Reading the interface between a nanobody and acylphosphatase

The target is an acylphosphatase from Pseudomonadota, a small enzyme that hydrolyses acyl phosphates. The site considered here spans its beta strands, a neighbouring helix and nearby loops.

Target sequence: MARTVHVIVFGKVQGVGYRAWTEYKARMAGLSGWVRNRRDGTVEALFSGEPDVVDAMAQACSRGPRLSAVEDVVTTEREEEPAPGFQVLPTA

Starting nanobody sequence: EVQLVESGGGLVQPGRSLTLSCAASGFTVSIYTMGWYRQAPGKQRELVAAIFKELTIEADSVKGRFTISRDNAKNSIYLQMNSLRPEDTALYYCALRLRGAGWSPRDSKDYWGQGTQVTVSS

Backbone model:
Amino acid sequence: MARTVHVIVFGKVQGVGYRAWTEYKARMAGLSGWVRNRRDGTVEALFSGEPDVVDAMAQACSRGPRLSAVEDVVTTEREEEPAPGFQVLPTA
Amino acid sequence: EVQLVESGGGLVQPGRSLTLSCAASGFTVSIYTMGWYRQAPGKQRELVAAIFKELTIEADSVKGRFTISRDNAKNSIYLQMNSLRPEDTALYYCALRLRGAGWSPRDSKDYWGQGTQVTVSS
């Protein structure tokens, strides 16, 4: 029933409040998962929950917070279900 | 028409190397995010590596062993696979992601090649 989507965000997406924005949006939407920066300069996230809500969250990632300049978002379906709640993970 | 043609798969012994190629037509590879995915029997398809502009990423499971690259003159992307292991056995796909106006996962347009089989015999 839950849908899980892995997301990689390319662009000016680090140092612009992206992780905090993502955490806030995901928690308000009732999604489980996580977000982190990657050392390659991208933001990586996993969102799990109601399918339409997950789709809306992935679409929101294409805009990001005000200071971001998103260039592309790569999504991949996953079958895993993360633990309840949404976390900010250490930079990988 | 967008076409992606993978090649370079085969049967190899553990520890050996292979280079996969993906020849693209109908679009310019340097403009779009492209990637390599794989699907092993009984498992879900997973992202192996992606390239966007000068930025490359590799999945944690293959980092240090696999490298994605692009040759704009040949309109192609490649996957260099070193130190192959039996768990790397899978059907490998080249993929193009077209950015749509909406950017919804359901509205995104993905083009896939037919896949090239990599089998690492133990």
């Amino acid at each position: 029933m839950a849908r899980t989507v892995h997301v990689i965000v390319f662009g000016k997406v680090q140092g612009v409040g992206y992780r905090a924005w993502t955490e806030y949006k995901a928690r308000m939407a009732g999604l489980s998962g996580w977000v982190r920066n990657r050392r390659d300069g991208t933001v990586e996230a996993l969102f799990s929950g109601e399918p339409d809500v997950v789709d809306a969250m992935a679409q929101a990632c294409s805009r990001g917070p005000r200071l971001s300049a998103v260039e592309d978002v790569v999504t991949t379906e996953r079958e895993e279900e993360p633990a309840p709640g949404f976390q900010v993970l250490p930079t990988a | 028409e967008v076409q992606l043609v993978e090649s370079g798969g085969g049967l190899v012994q553990p520890g050996r190397s292979l280079t996969l190629s993906c020849a693209a037509s109908g679009f310019t590879v340097s403009i779009y995010t492209m990637g390599w995915y794989r699907q092993a029997p009984g498992k879900q398809r997973e992202l192996v590596a992606a390239i966007f502009k000068e930025l490359t990423i590799e999945a944690d499971s293959v980092k240090g062993r696999f490298t994605i690259s692009r040759d704009n003159a040949k309109n192609s992307i490649y996957l260099q696979m070193n130190s192959l292991r039996p768990e790397d056995t899978a059907l490998y796909y080249c993929a193009l992601r077209l950015r749509g106006a909406g950017w919804s996962p359901r509205d995104s347009k993905d083009y896939w090649g037919q896949g090239t089989q990599v089998t690492v015999s133990s």

All structures and binding effects described here are computed predictions, not measurements. Residues are numbered sequentially along each chain, without an antibody numbering scheme. Mutations are always in the nanobody, whose binding loops are CDR1, CDR2 and CDR3. Each mutant is built on the best design so far, initially the starting sequence, which has no reliable placement on the target.

Problem: Suppose someone swaps in W103G in CDR3. Would that be an upgrade for binding?

Solution: No, the prediction is more of a wash. Glycine removes a large aromatic side chain and loosens the loop, but neither version docks convincingly, so there are no contacts to compare. The starting design stays.

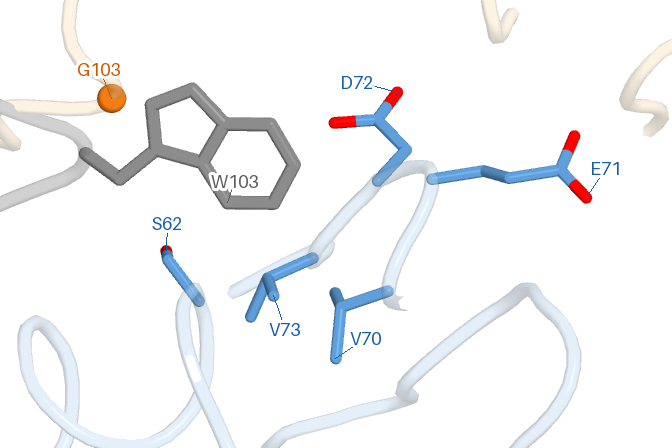
W103G near target S62, V70, E71, D72 and V73, with the old side chain gray, the new one orange and target residues blue. The close-ups each come from a single predicted structure, whose polar contacts are dashed; only those that persist from model to model count as bonds in the text.

Problem: Is T33Q+L55R, in CDR1 and CDR2, affinity-enhancing, affinity-reducing or neutral?

Solution: Affinity-reducing, as modelled. Both positions receive longer polar side chains. With the placement still uncertain, no contact explains the decline, and neither mutation can be singled out.

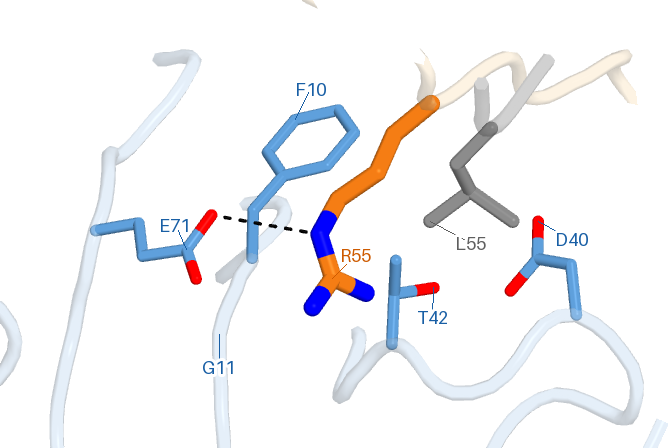
L55R with target F10, G11, D40, T42 and E71.

Problem: Up, down or flat: binding after L55T+I57V in CDR2?

Solution: Predicted binding is far up. The nanobody now takes a definite position, with T55 against target F10 and V57 against target I8, F10 and T42. These smaller, beta-branched side chains plausibly fit the hydrophobic patch more comfortably, though this mutant does not separate their contributions. Both carry forward.

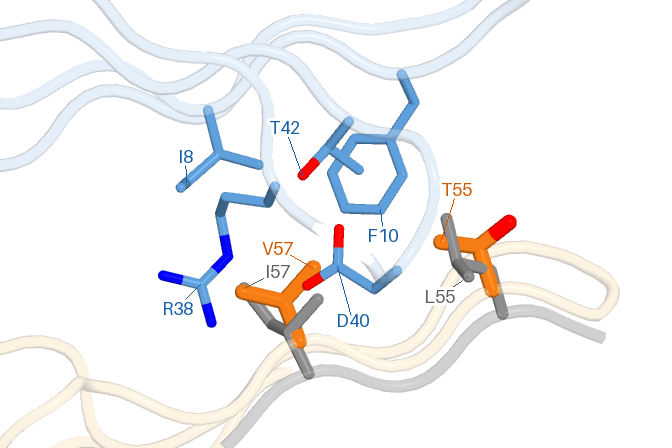
L55T+I57V with target I8, F10, R38, D40 and T42.

Problem: Is binding impaired by R97N in CDR3?

Solution: Not at all; it is predicted to improve. R97 hydrogen-bonds to the backbone of target T75. N97 instead bonds to target D72 and the V73 backbone while resting against V74, and binder R99 gains a salt bridge to D72. The gain may come from this fuller engagement of the strand. R97N is kept.

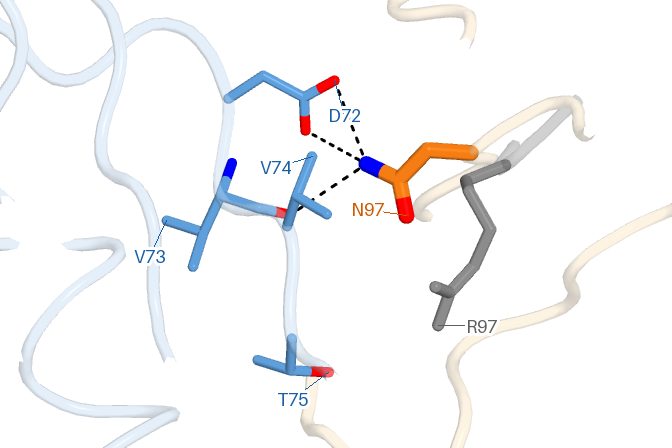
R97N with target D72, V73, V74 and T75.

Problem: Does the CDR3 mutant G102S+W103Q+P105H outperform the best design so far?

Solution: No, they are expected to perform alike. W103 lies against target A58, Q59, S62, V73 and T75, with a backbone hydrogen bond to Q59, whereas Q103 only grazes V73 and T75. H105 trades proline's packing on target D55 and A58 for a brush with R3, and S102 loses a faint contact with Q59. The contacts do not explain why this costs so little. None of these mutations is kept.

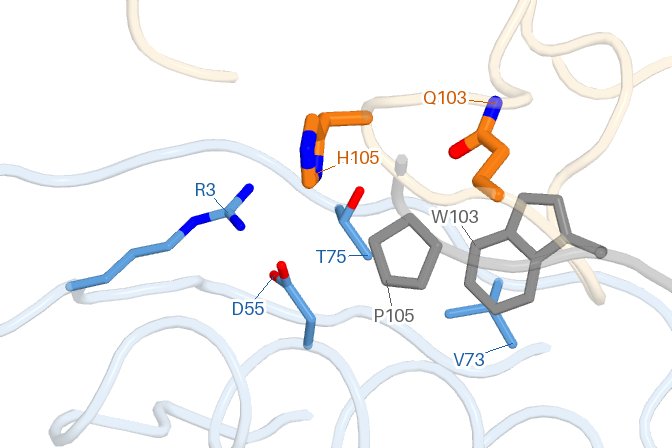
W103Q+P105H with target R3, D55, V73 and T75, the old binder overlaid on the new pose.

Problem: Suppose P105R goes into CDR3. Is that an upgrade?

Solution: No, a predicted downgrade. Arginine leaves target D55 and A58 and only skims Q59 and S62. Binder R99 loses its salt bridge to D72, and W103 loses its A58 contact and its bond to Q59. Since the previous mutant tolerates losing proline, the trouble may be how arginine rearranges this loop.

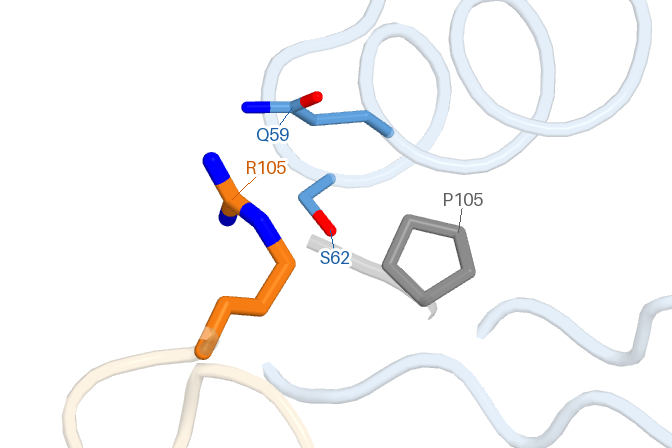
P105R with target Q59 and S62, the old binder overlaid on the new pose.

Problem: How would you classify F52H+T55L in CDR2: affinity-enhancing, affinity-reducing or neutral?

Solution: It is computed to reduce affinity. H52 keeps phenylalanine's contacts with target F10 and E71 and adds a hydrogen bond to E71. L55 still meets F10 and also reaches T42, while framework K63 loses its bond to the backbone of target A92. The bulkier leucine may shift the nanobody, but this pair alone cannot assign blame.

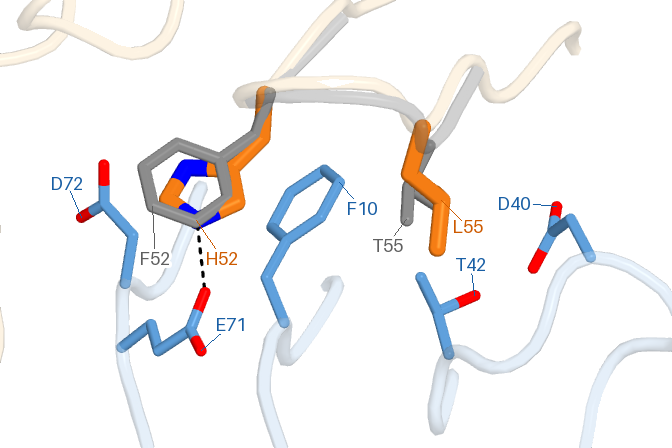
F52H+T55L with target F10, D40, T42, E71 and D72.

Problem: Does binding go up, go down or stay flat after T56R+N97K+W103R, across CDR2 and CDR3?

Solution: Up, in the prediction. R56, like threonine before it, hardly reaches target D40. K97 stays against target V74 but exchanges the bonds to D72 and V73 for one to the T75 backbone. Of tryptophan's contacts, R103 retains only target S62, to which binder R99 now hydrogen-bonds. Added positive charge may suit this largely acidic site, though no single mutation can take the credit. All three carry forward.

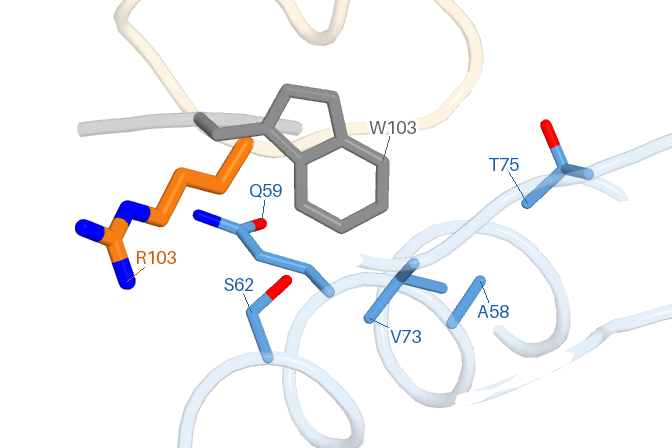
W103R with target A58, Q59, S62, V73 and T75.

Problem: Does V57I in CDR2 impair binding?

Solution: Yes, modelled binding is impaired. Isoleucine keeps valine's contacts with target I8 and D40 but touches T42 in place of F10, and binder R99 loses its salt bridge to D72. The extra carbon may seat CDR2 differently without offering a polar bond in return. Valine stays.

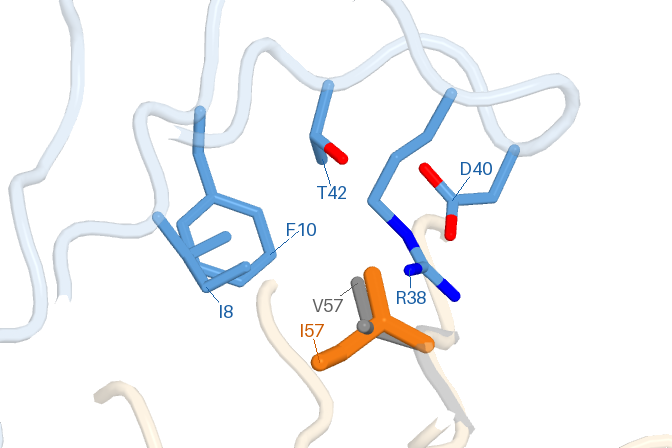
V57I with target I8, F10, R38, D40 and T42.

Problem: Does F52P+R106Y+S108K, in CDR2 and CDR3, outperform the best design so far?

Solution: No, it is predicted to underperform badly, and no dependable placement remains. Beforehand, F52 rests on target F10, E71 and D72, R106 lies against target D55 near the like-charged R3, and S108 makes no lasting contact. Proline removes an aromatic ring and constrains the backbone, making it a reasonable but unproven suspect.

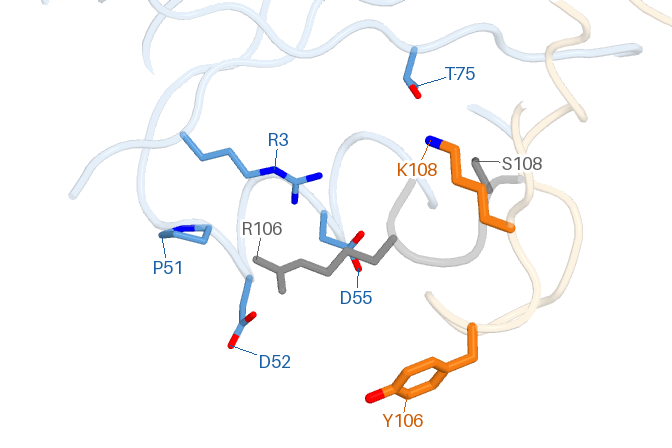
R106Y+S108K with target R3, P51, D52, D55 and T75, the mutant overlaid on the earlier design's pose.

Problem: Suppose someone introduces T33R+K97R in CDR1 and CDR3. Would binding get an upgrade?

Solution: No, a large downgrade is predicted, and the docking becomes uncertain. T33 normally nestles against target F10 and V74 and hydrogen-bonds to D72, while K97 also meets V74. Earlier designs dock with R97, so crowding by arginine at position 33 seems the likelier cause.

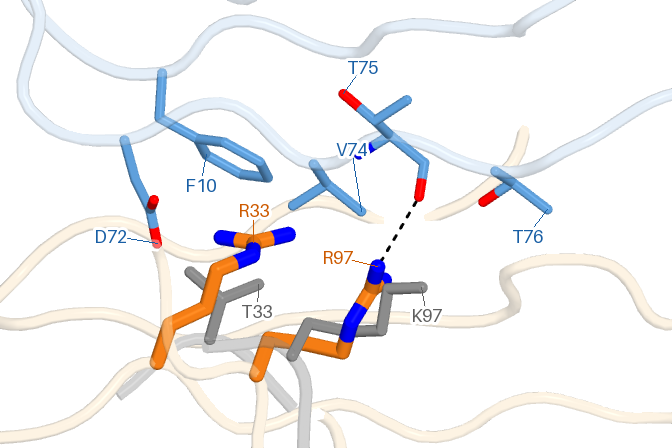
T33R+K97R with target F10, D72, V74, T75 and T76.

Problem: Is F52H alone in CDR2 affinity-enhancing, affinity-reducing or neutral?

Solution: Neutral, by prediction. The histidine ring preserves packing on target F10 and E71, gives up D72 and hydrogen-bonds to E71, against which binder K53 now also packs. Either ring appears to serve. This points to T55L as the liability in F52H+T55L, although the background differs. F52 stays.

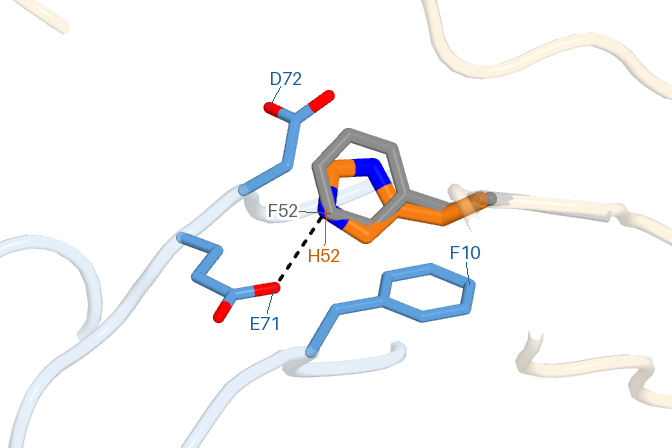
F52H with target F10, E71 and D72.

Problem: Up, down or flat: binding after E58Y in CDR2?

Solution: Far down, as computed. The hydrogen bond to target R38 survives because it uses the binder's backbone, but neighbouring V57 loses contact with target D40. That hardly explains so large a drop. Possibly glutamate's negative charge matters near target R36 and R38, or tyrosine is too bulky here.

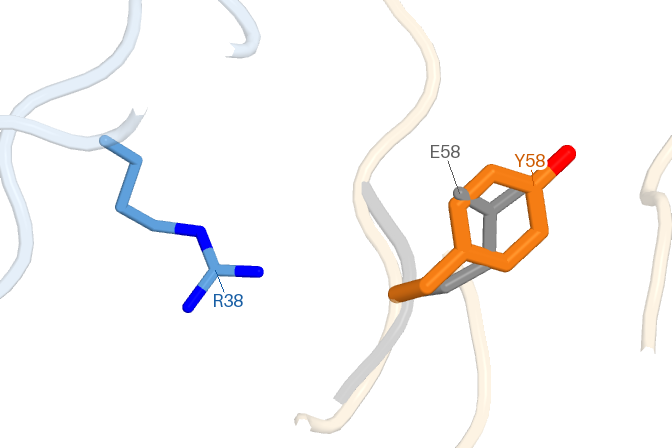
E58Y with target R38.

Problem: Is binding impaired by E58Y+R103F+S104T, spanning CDR2 and CDR3?

Solution: Yes, severely in the prediction. Y58 keeps the backbone bond to target R38, F103 touches target V73 as well as S62, and T104 swaps serine's hydrogen bond to target D55 for packing on Q59. Framework Y37 loses its bond to target T76, and binder V57 again leaves D40. E58Y could account for the drop by itself, and the CDR3 mutations do not rescue it.

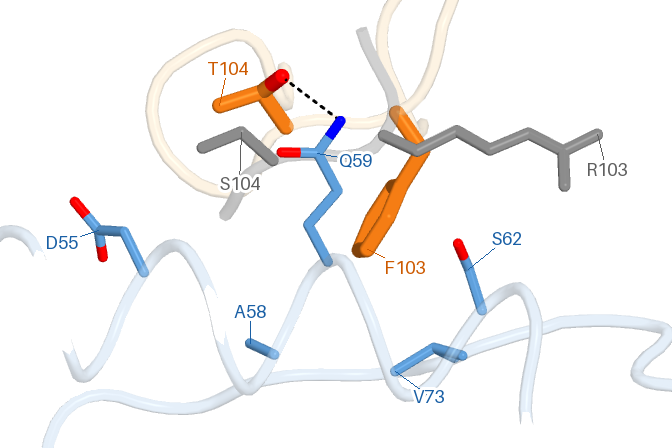
R103F+S104T with target D55, A58, Q59, S62 and V73.

Problem: Does V57Y+R99M, in CDR2 and CDR3, outperform the best design so far?

Solution: No, their modelled binding is alike. Y57 keeps target I8, leaves F10 and D40, and gains packing on R38 and a hydrogen bond to E44. M99 keeps target V73 but cannot make arginine's bonds to S62 and D72, while the backbone of binder R103 picks up a bond to S62. Gains may offset losses, and neither mutation is kept.

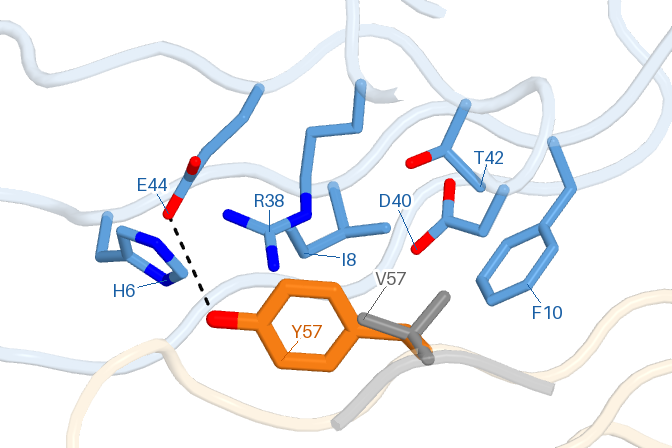
V57Y with target H6, I8, F10, R38, D40, T42 and E44.

Problem: Suppose T33I+R106Q is swapped into CDR1 and CDR3. Is that an upgrade?

Solution: No, it is a steep predicted downgrade. I33 still meets target F10 and V74, but presents hydrocarbon to D72 where threonine offers a hydrogen bond. Q106 removes the like charge near target R3 yet loses contact with D55. Binder Y37, V57 and K97 also lose their respective interactions with target T76, D40 and V74. Depriving D72 of a polar partner may be costly, but R106Q could contribute too.

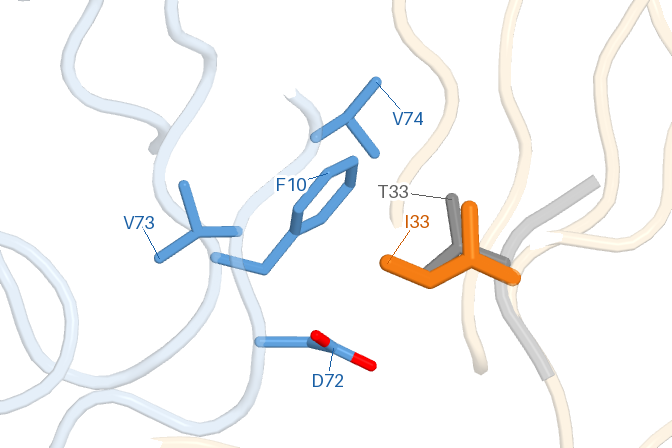
T33I with target F10, D72, V73 and V74.

The best design overall carries L55T+T56R+I57V+R97K+W103R relative to the start. It is predicted to bind far better, with a confidently modelled interface.

Final sequence: EVQLVESGGGLVQPGRSLTLSCAASGFTVSIYTMGWYRQAPGKQRELVAAIFKETRVEADSVKGRFTISRDNAKNSIYLQMNSLRPEDTALYYCALKLRGAGRSPRDSKDYWGQGTQVTVSS

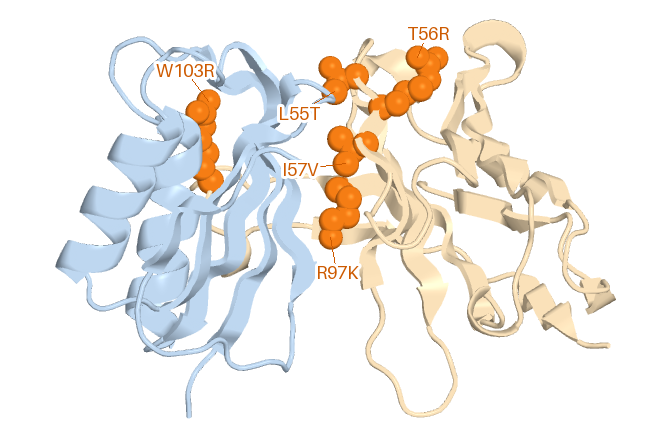
The final complex, with the target pale blue, the binder pale orange and side chains that differ from the start as orange spheres.

Around target I8 and F10, the predictions favor compact side chains at binder positions 55 and 57, threonine and valine, with a phenylalanine or histidine ring at 52. They also favor keeping the small, hydroxyl-bearing T33 beside target D72. Charge appears to follow the surface: binder K53 and R99 pair with target E71 and D72, while acidic E58 and framework D60 sit by target R38, with D60 also reaching R36.

In CDR3, the predictions favor a polar residue at 97 that lies against target V74 and bonds to that strand's backbone, with lysine faring best in company with R56 and R103. Binder S104, P105 and R106 meet the target helix at D55, and a large aromatic at 103 is not required. The single mutations to avoid are E58Y above all, then V57I and P105R. On the less direct evidence of combined mutations, the predictions also disfavor leucine at 55, proline at 52 and larger side chains at 33.